# Editing a nanobody against a bacterial glycosyltransferase 2-like protein

The target is a bacterial glycosyltransferase 2-like domain-containing protein.

Target sequence: MNSIQSQRPLVTFALFAYNQEHFIRDAIRGALSQTYEPLEIILSDDCSSDRTFEIMQEMADAYEGPHQVRLNRSPENLGILGHLIDVGREARGSILVVAAGDDISKPERVAALIPMFQRSRRLGGG

Starting nanobody, numbered sequentially along the chain: DVQLVESGGGLVQPGGSLRLSCAASESIFKGNAMAWYRQGPGEQRELVAVIASDGITAYADSVKGRFTISRDNAKNMVYLLMSNLRPEDTAVYYCNRGKNNPWGQGTQVTVSS

Predicted starting complex, target first:
Amino acid sequence: MNSIQSQRPLVTFALFAYNQEHFIRDAIRGALSQTYEPLEIILSDDCSSDRTFEIMQEMADAYEGPHQVRLNRSPENLGILGHLIDVGREARGSILVVAAGDDISKPERVAALIPMFQRSRRLGGG
Amino acid sequence: DVQLVESGGGLVQPGGSLRLSCAASESIFKGNAMAWYRQGPGEQRELVAVIASDGITAYADSVKGRFTISRDNAKNMVYLLMSNLRPEDTAVYYCNRGKNNPWGQGTQVTVSS
């Protein structure tokens, strides 16, 4: 890219959920509504026994927006720390944003967080 | 009048773990995103992790999958759990709510064999 890092960093927004079928739709709607681009969204299920993953699949399949959406499902319940390790390894973004399956993120959530990282990295060569 | 107090740093071997703590005044903490920064020798301060008041977190590439930020809103505390530490994680670590707020003294983390 030309002139002082005109290209914005890829961000990974990871939504971690476990047995949250009653909340997950609203949380996913928040994730999908993010205005920041380029954005990778990982919907990550921690081996739920309810409809959590089914809903993730349904909403990812219906999504037609600009973000890259991926599904992940752990073969066993890892808990938040184990999930963070796995998703951190898989995330393609240079900034990883993490939300829970009952968090509702406003559309500007990622956009509001990124300037904090960009200022600390503005001379790092991109 | 104490605004930020970082603690929990120390000397640790590569692969080890540390948990940093930050006690913040209510005026800095309440309703604000809180963050951990670090500054290595001869380097500029860099943001490593942030946690919003509602619990959403974000991590820099250099620490993703290894560090976990958390907060206790009742105690106005912020924590940074650092795992699988590497020599390049050696730095003074600071917590803050972001720019335009005075820094604390920080806490030194040294990772060496």

Every structure and binding outcome here is computed, and none has been measured.

Trial 1. D54T/I56S/G98E is predicted to bind far worse than the starting design. Originally, the binder's D54 forms a salt bridge with target R109, I56 rests against target A99, D103 and R109, and G98 in CDR3 just grazes target M116. The variant has no reliable docked structure. Losing a charge pair and a hydrophobic side chain from CDR2 could explain this, but the three edits cannot be separated.

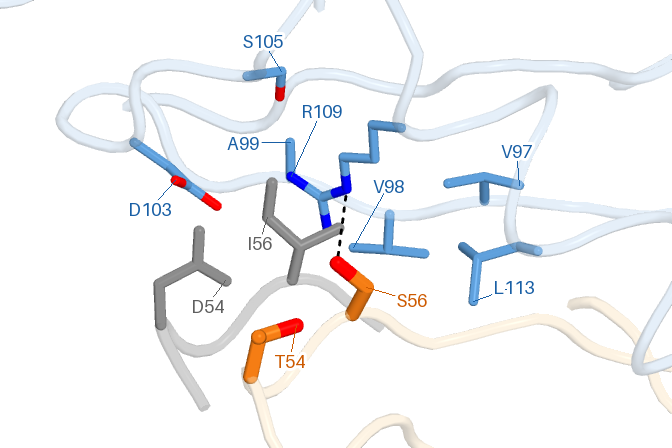
I56S and D54T near target A99, D103 and R109, with old side chains in gray, new ones in orange and target residues in blue. These views use one predicted model apiece and draw its polar contacts as dashes; a bond that most other predictions lack is treated as absent in the text.

Trial 2. I56V alone is predicted to bind better, and becomes the incumbent. Valine keeps the contacts with target A99 and R109, while the one with D103 drops away. It is still branched and hydrophobic but one carbon shorter, so it may fit more easily beside the salt bridge.

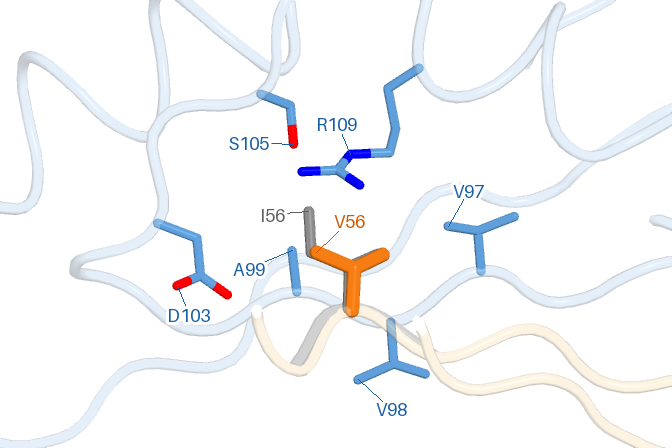
I56V with target A99, D103 and R109.

Trial 3. With A52L/Y59L, predicted binding is far worse, and the incumbent stays. In CDR2, A52 only brushes target R109, whereas Y59 lies against target L84, L96 and V98 and makes a backbone hydrogen bond with L96. The variant cannot be placed with confidence. Removing the ring may leave that hydrophobic patch poorly covered, though the larger residue at 52 could also contribute.

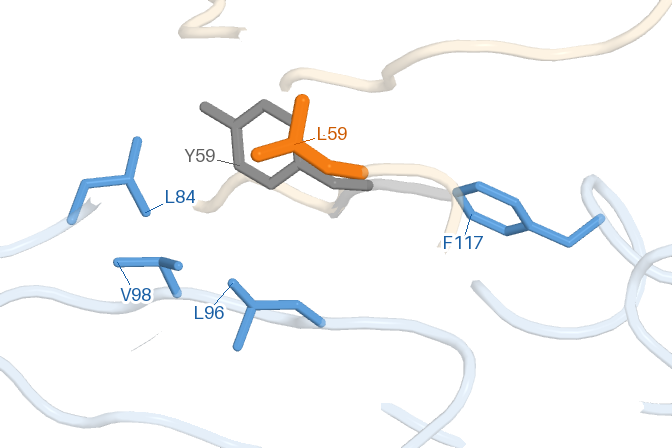
Y59L, overlaid on the earlier design's pose, with target L84, L96 and V98.

Trial 4. K30S/N100D is predicted to bind better, and both edits carry forward. Neither position 30 in CDR1 nor position 100 in CDR3 touches the target consistently, before or after. The pair makes the binder more negative, but the contacts do not explain the gain.

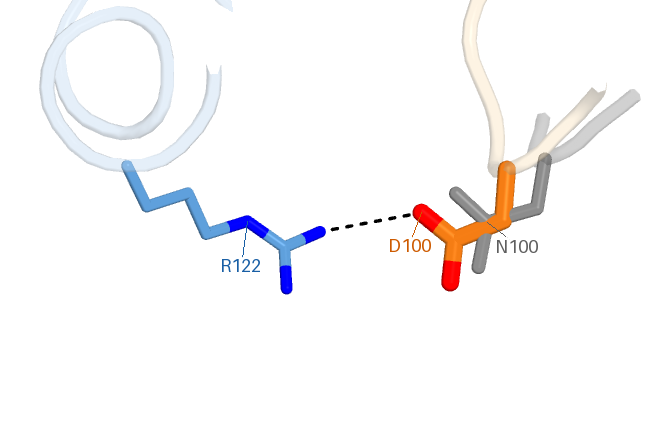
N100D with target R122.

Trial 5. For D54L/Y59I/D100Y, the prediction is much worse binding than the incumbent's. Leucine cannot continue D54's charge pairing with target R109, and isoleucine replaces the ring that covers target L84, L96 and V98. D100 has no stable contact to lose. No dependable pose emerges, and the two CDR2 edits are the likelier causes.

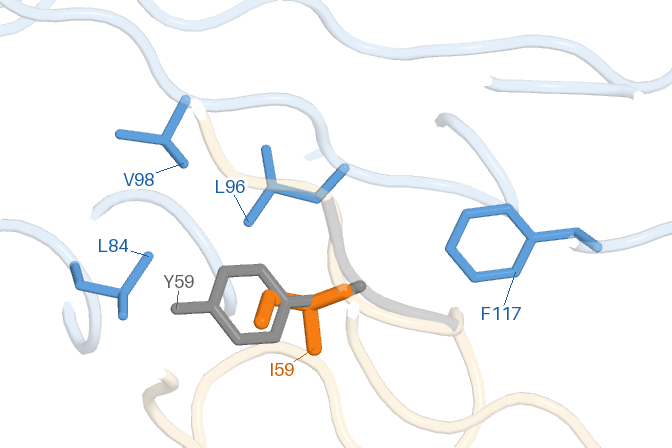
Y59I, overlaid on the earlier design's pose, with target L84, L96 and V98.

Trial 6. V50A/Y59R is also predicted to bind far worse. The incumbent's V50, in CDR2, sits against M116 and F117 on a target helix, and alanine has less to offer those large nonpolar residues. Arginine at 59 would bring a charge to the patch around target L84. Either could be costly, and the variant's position on the target is uncertain.

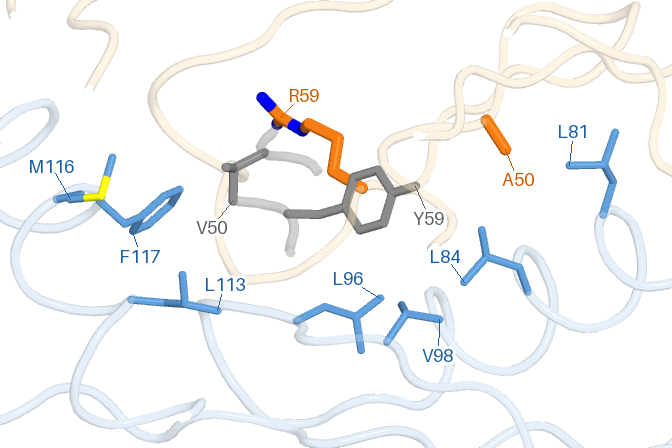
Y59R and V50A with target L84, L96, V98, M116 and F117.

Trial 7. G98A/D100N is predicted to bind better and takes over as the incumbent. The binder's G98, which at this stage makes a backbone hydrogen bond to target R119, gives way to an alanine that nestles against target M116. A methyl group plausibly suits that greasy neighbour and may stiffen CDR3. Position 100 returns to asparagine, still without a lasting contact, and its share of the gain is unknown.

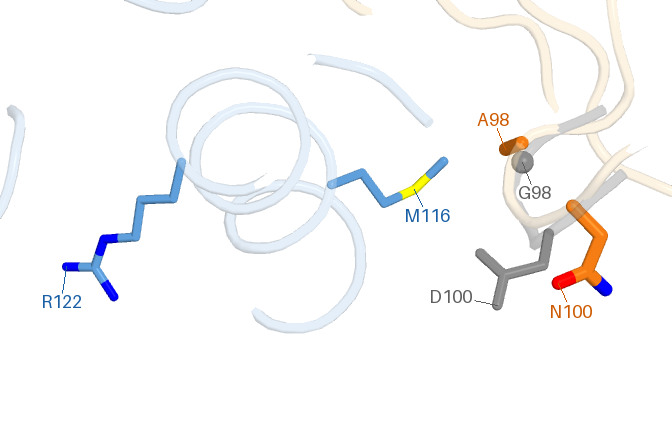
G98A and D100N with target M116 and R122.

Trial 8. T57F on its own is predicted to bind far worse than the incumbent. The binder's T57 pairs its backbone with V98 on a target strand. Phenylalanine keeps that hydrogen bond and adds side-chain contact with V98, so the contacts alone do not explain the drop. One possibility is that the new ring is crowded by the binder's nearby Y59.

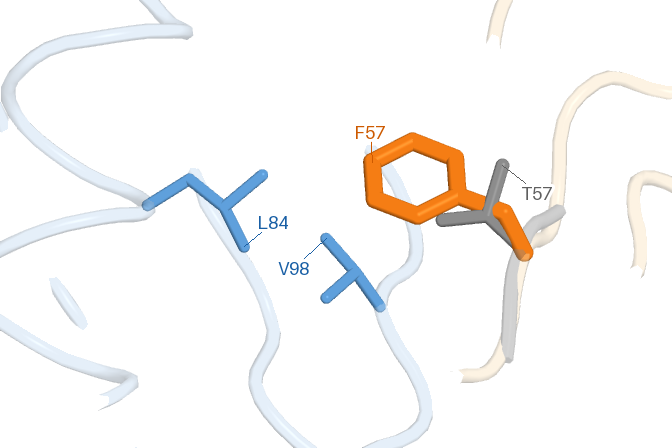
T57F with target L84 and V98.

Trial 9. A52L/T57F/Y59L is predicted to bind better, and all three edits enter the incumbent. L52 leans on target R109, which alanine scarcely reached. F57 covers both target L84 and V98, while L59 gives up tyrosine's contact with L84, and both positions keep their backbone hydrogen bonds. These same edits fared badly when divided between trials 3 and 8. They may depend on one another, with the smaller residue at 59 making room for a ring at 57 to take over L84.

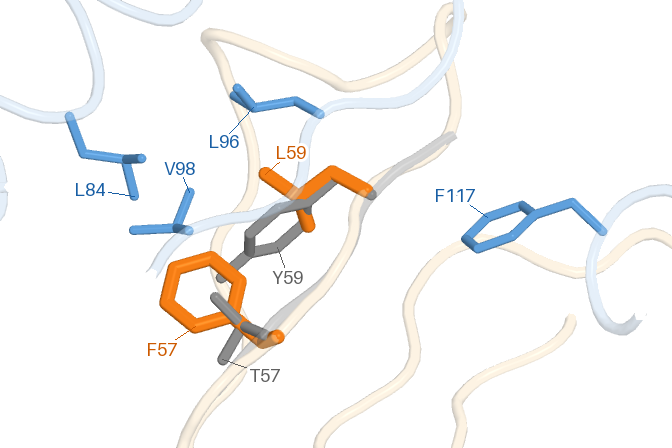
Y59L and T57F with target L84, L96 and V98.

Trial 10. Predicted binding is far worse for F57G/L59K. Glycine removes the ring from target L84 and V98 and probably loosens the backbone that pairs with V98. Lysine introduces a charge where the binder pairs with target L96. The variant has no convincing pose, consistent with this surface needing nonpolar cover.

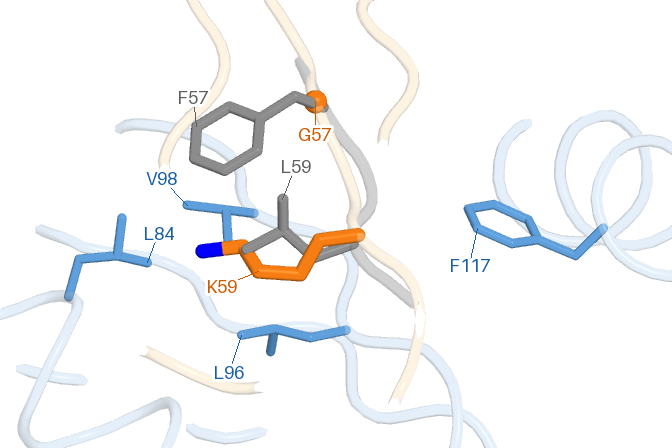
L59K and F57G, overlaid on the earlier design's pose, with target L84, L96 and V98.

Trial 11. L59Y/A98G restores two original residues and is predicted to bind much worse than the incumbent. Y59 keeps the backbone bond and regains contact with target L84 and L96, while G98 hardly reaches target M116, where alanine sat snugly. That loss may matter. F57 and Y59 are also together again, as in trial 8, and may be competing for the same space.

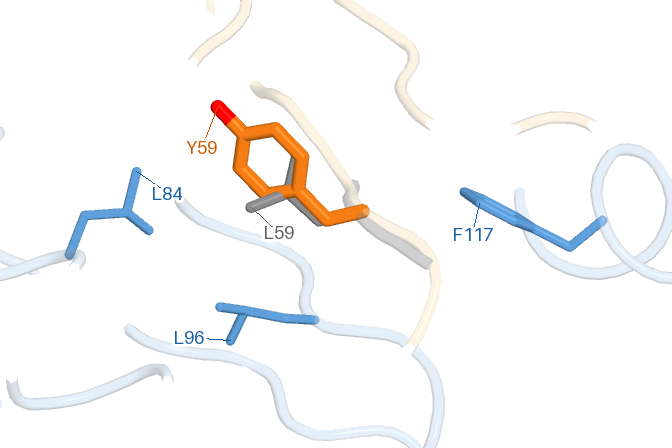
L59Y with target L84, L96 and F117.

Trial 12. A33M/L52Y/L59F is predicted to bind far worse. All three side chains grow: at 33 in CDR1, which had no regular target contact, at 52, which rested on target R109, and at 59, whose backbone paired with target L96. Crowding is a reasonable guess, especially with rings at both 57 and 59, but there is no trustworthy pose to show it.

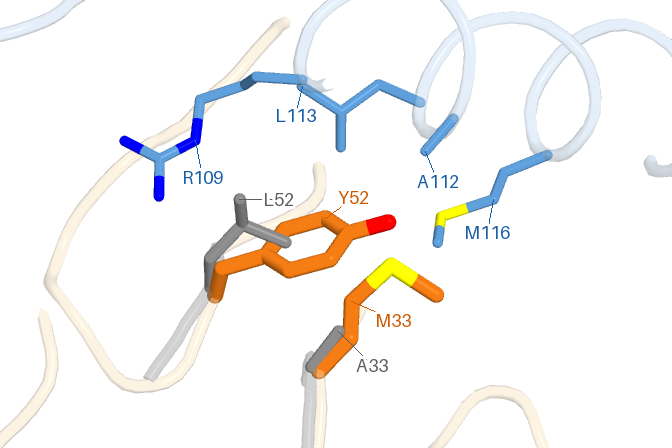
L52Y and A33M, overlaid on the earlier design's pose, with target R109, L113 and M116.

Trial 13. Going smaller with F57L/L59A also gives far worse predicted binding. Both backbone hydrogen bonds survive, and L57 still meets target V98, but it no longer reaches target L84. Backbone pairing therefore seems insufficient without enough hydrophobic bulk alongside it, although the alanine at 59 may share the blame.

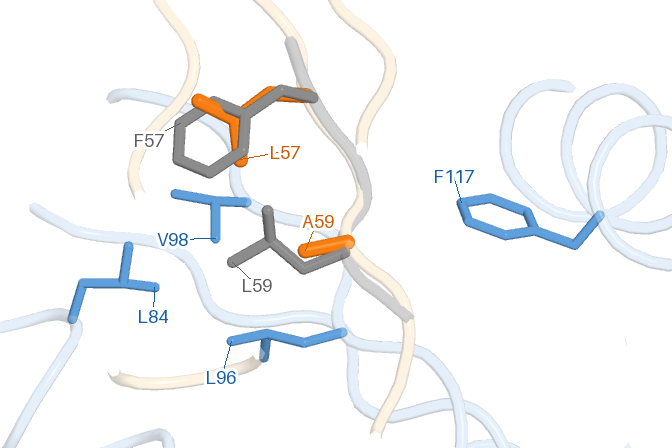
F57L and L59A with target L84, L96 and V98.

Trial 14. The single edit D54L is predicted to bind far worse. Swapping aspartate for a neutral side chain of similar size removes the salt bridge to target R109, and the binder no longer docks reliably. This isolates position 54 and suggests that its charge anchors CDR2, which would also help explain trials 1 and 5.

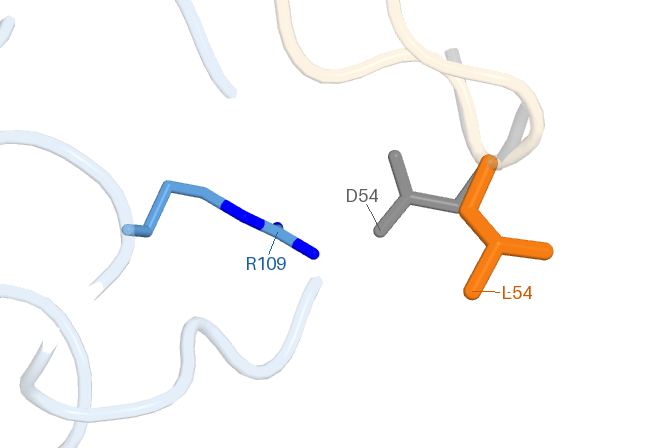
D54L, overlaid on the earlier design's pose, with target R109.

Trial 15. V50N/F57W/L59V comes out with much worse predicted binding. Asparagine puts a polar group where valine met target M116 and F117. Tryptophan enlarges the ring that lay on target L84 and V98, and valine shortens the residue paired with target L96. With no clear pose and three changes at once, the cause remains open.

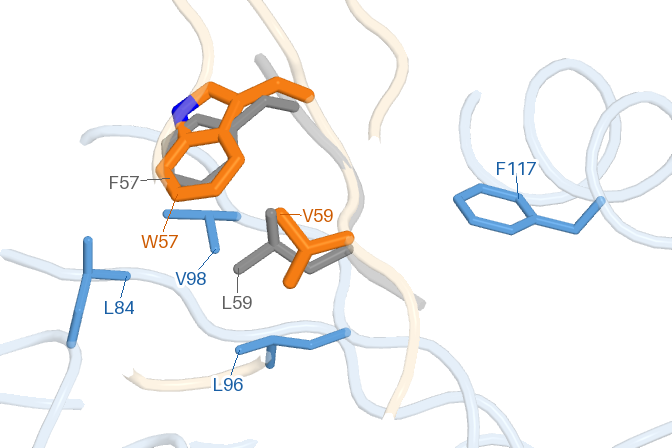
F57W and L59V with target L84, L96 and V98.

Trial 16. V56T/F57T is predicted to bind far worse than the incumbent. T56 makes a hydrogen bond to target R109 in place of valine's packing against A99, D103 and R109. T57 retains its backbone bond but loses the ring's contacts with target L84 and V98. Farther away, the binder's A98 comes off target M116. One new polar bond apparently cannot make up for so much lost packing.

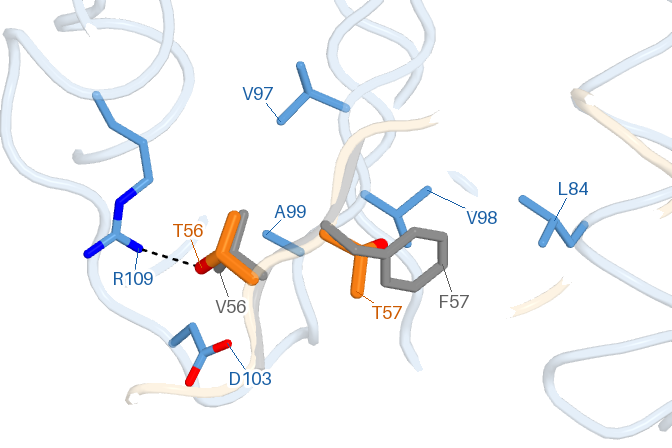
V56T and F57T with target L84, V98, A99, D103 and R109.

The best design overall is the one from trial 9, carrying K30S/A52L/I56V/T57F/Y59L/G98A. It is predicted to bind far better than the start, with a confidently modelled interface.

Final sequence: DVQLVESGGGLVQPGGSLRLSCAASESIFSGNAMAWYRQGPGEQRELVAVILSDGVFALADSVKGRFTISRDNAKNMVYLLMSNLRPEDTAVYYCNRAKNNPWGQGTQVTVSS

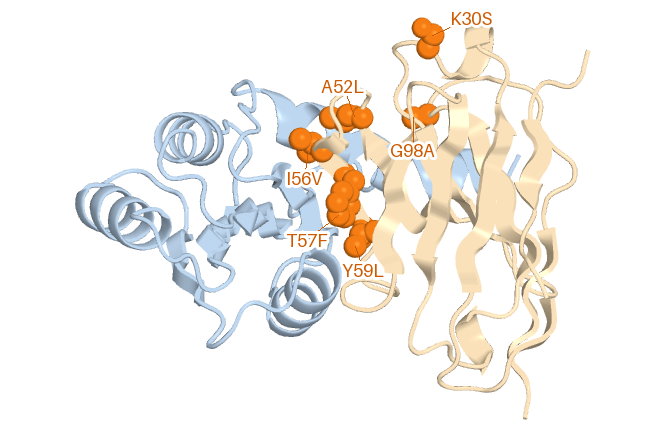
The whole final complex, with the target in pale blue, the binder in pale orange and side chains that differ from the start as orange spheres.

The predictions favor a binder that lays its backbone along the target's strand, with binder positions 57, 59 and 61 hydrogen bonding to target V98, L96 and S94. Beside that strand, target L84 appears to need hydrophobic cover. The best arrangement tried is phenylalanine at 57 with leucine at 59, introduced together with L52. Around target R109, the predictions favor aspartate at 54 for the salt bridge, flanked by the nonpolar L52 and V56.

Target M116 and F117 are met by small to medium hydrophobic side chains, namely the binder's L47, V50, A58, A60 and A98. Of these, only 50 and 98 are varied, and never alone. The unedited framework adds support, with binder Y37 on target L123, binder L81 on target L81, and binder K64 bonding to the backbone of target A91 and G93.

The predictions argue against removing the charge at 54 and against aromatic rings at both 57 and 59, or at neither. Variants with a charge at 59 or polar residues at 50 or 56 also fare poorly, though always alongside other edits. Above all, positions 57 and 59 are best designed as a pair.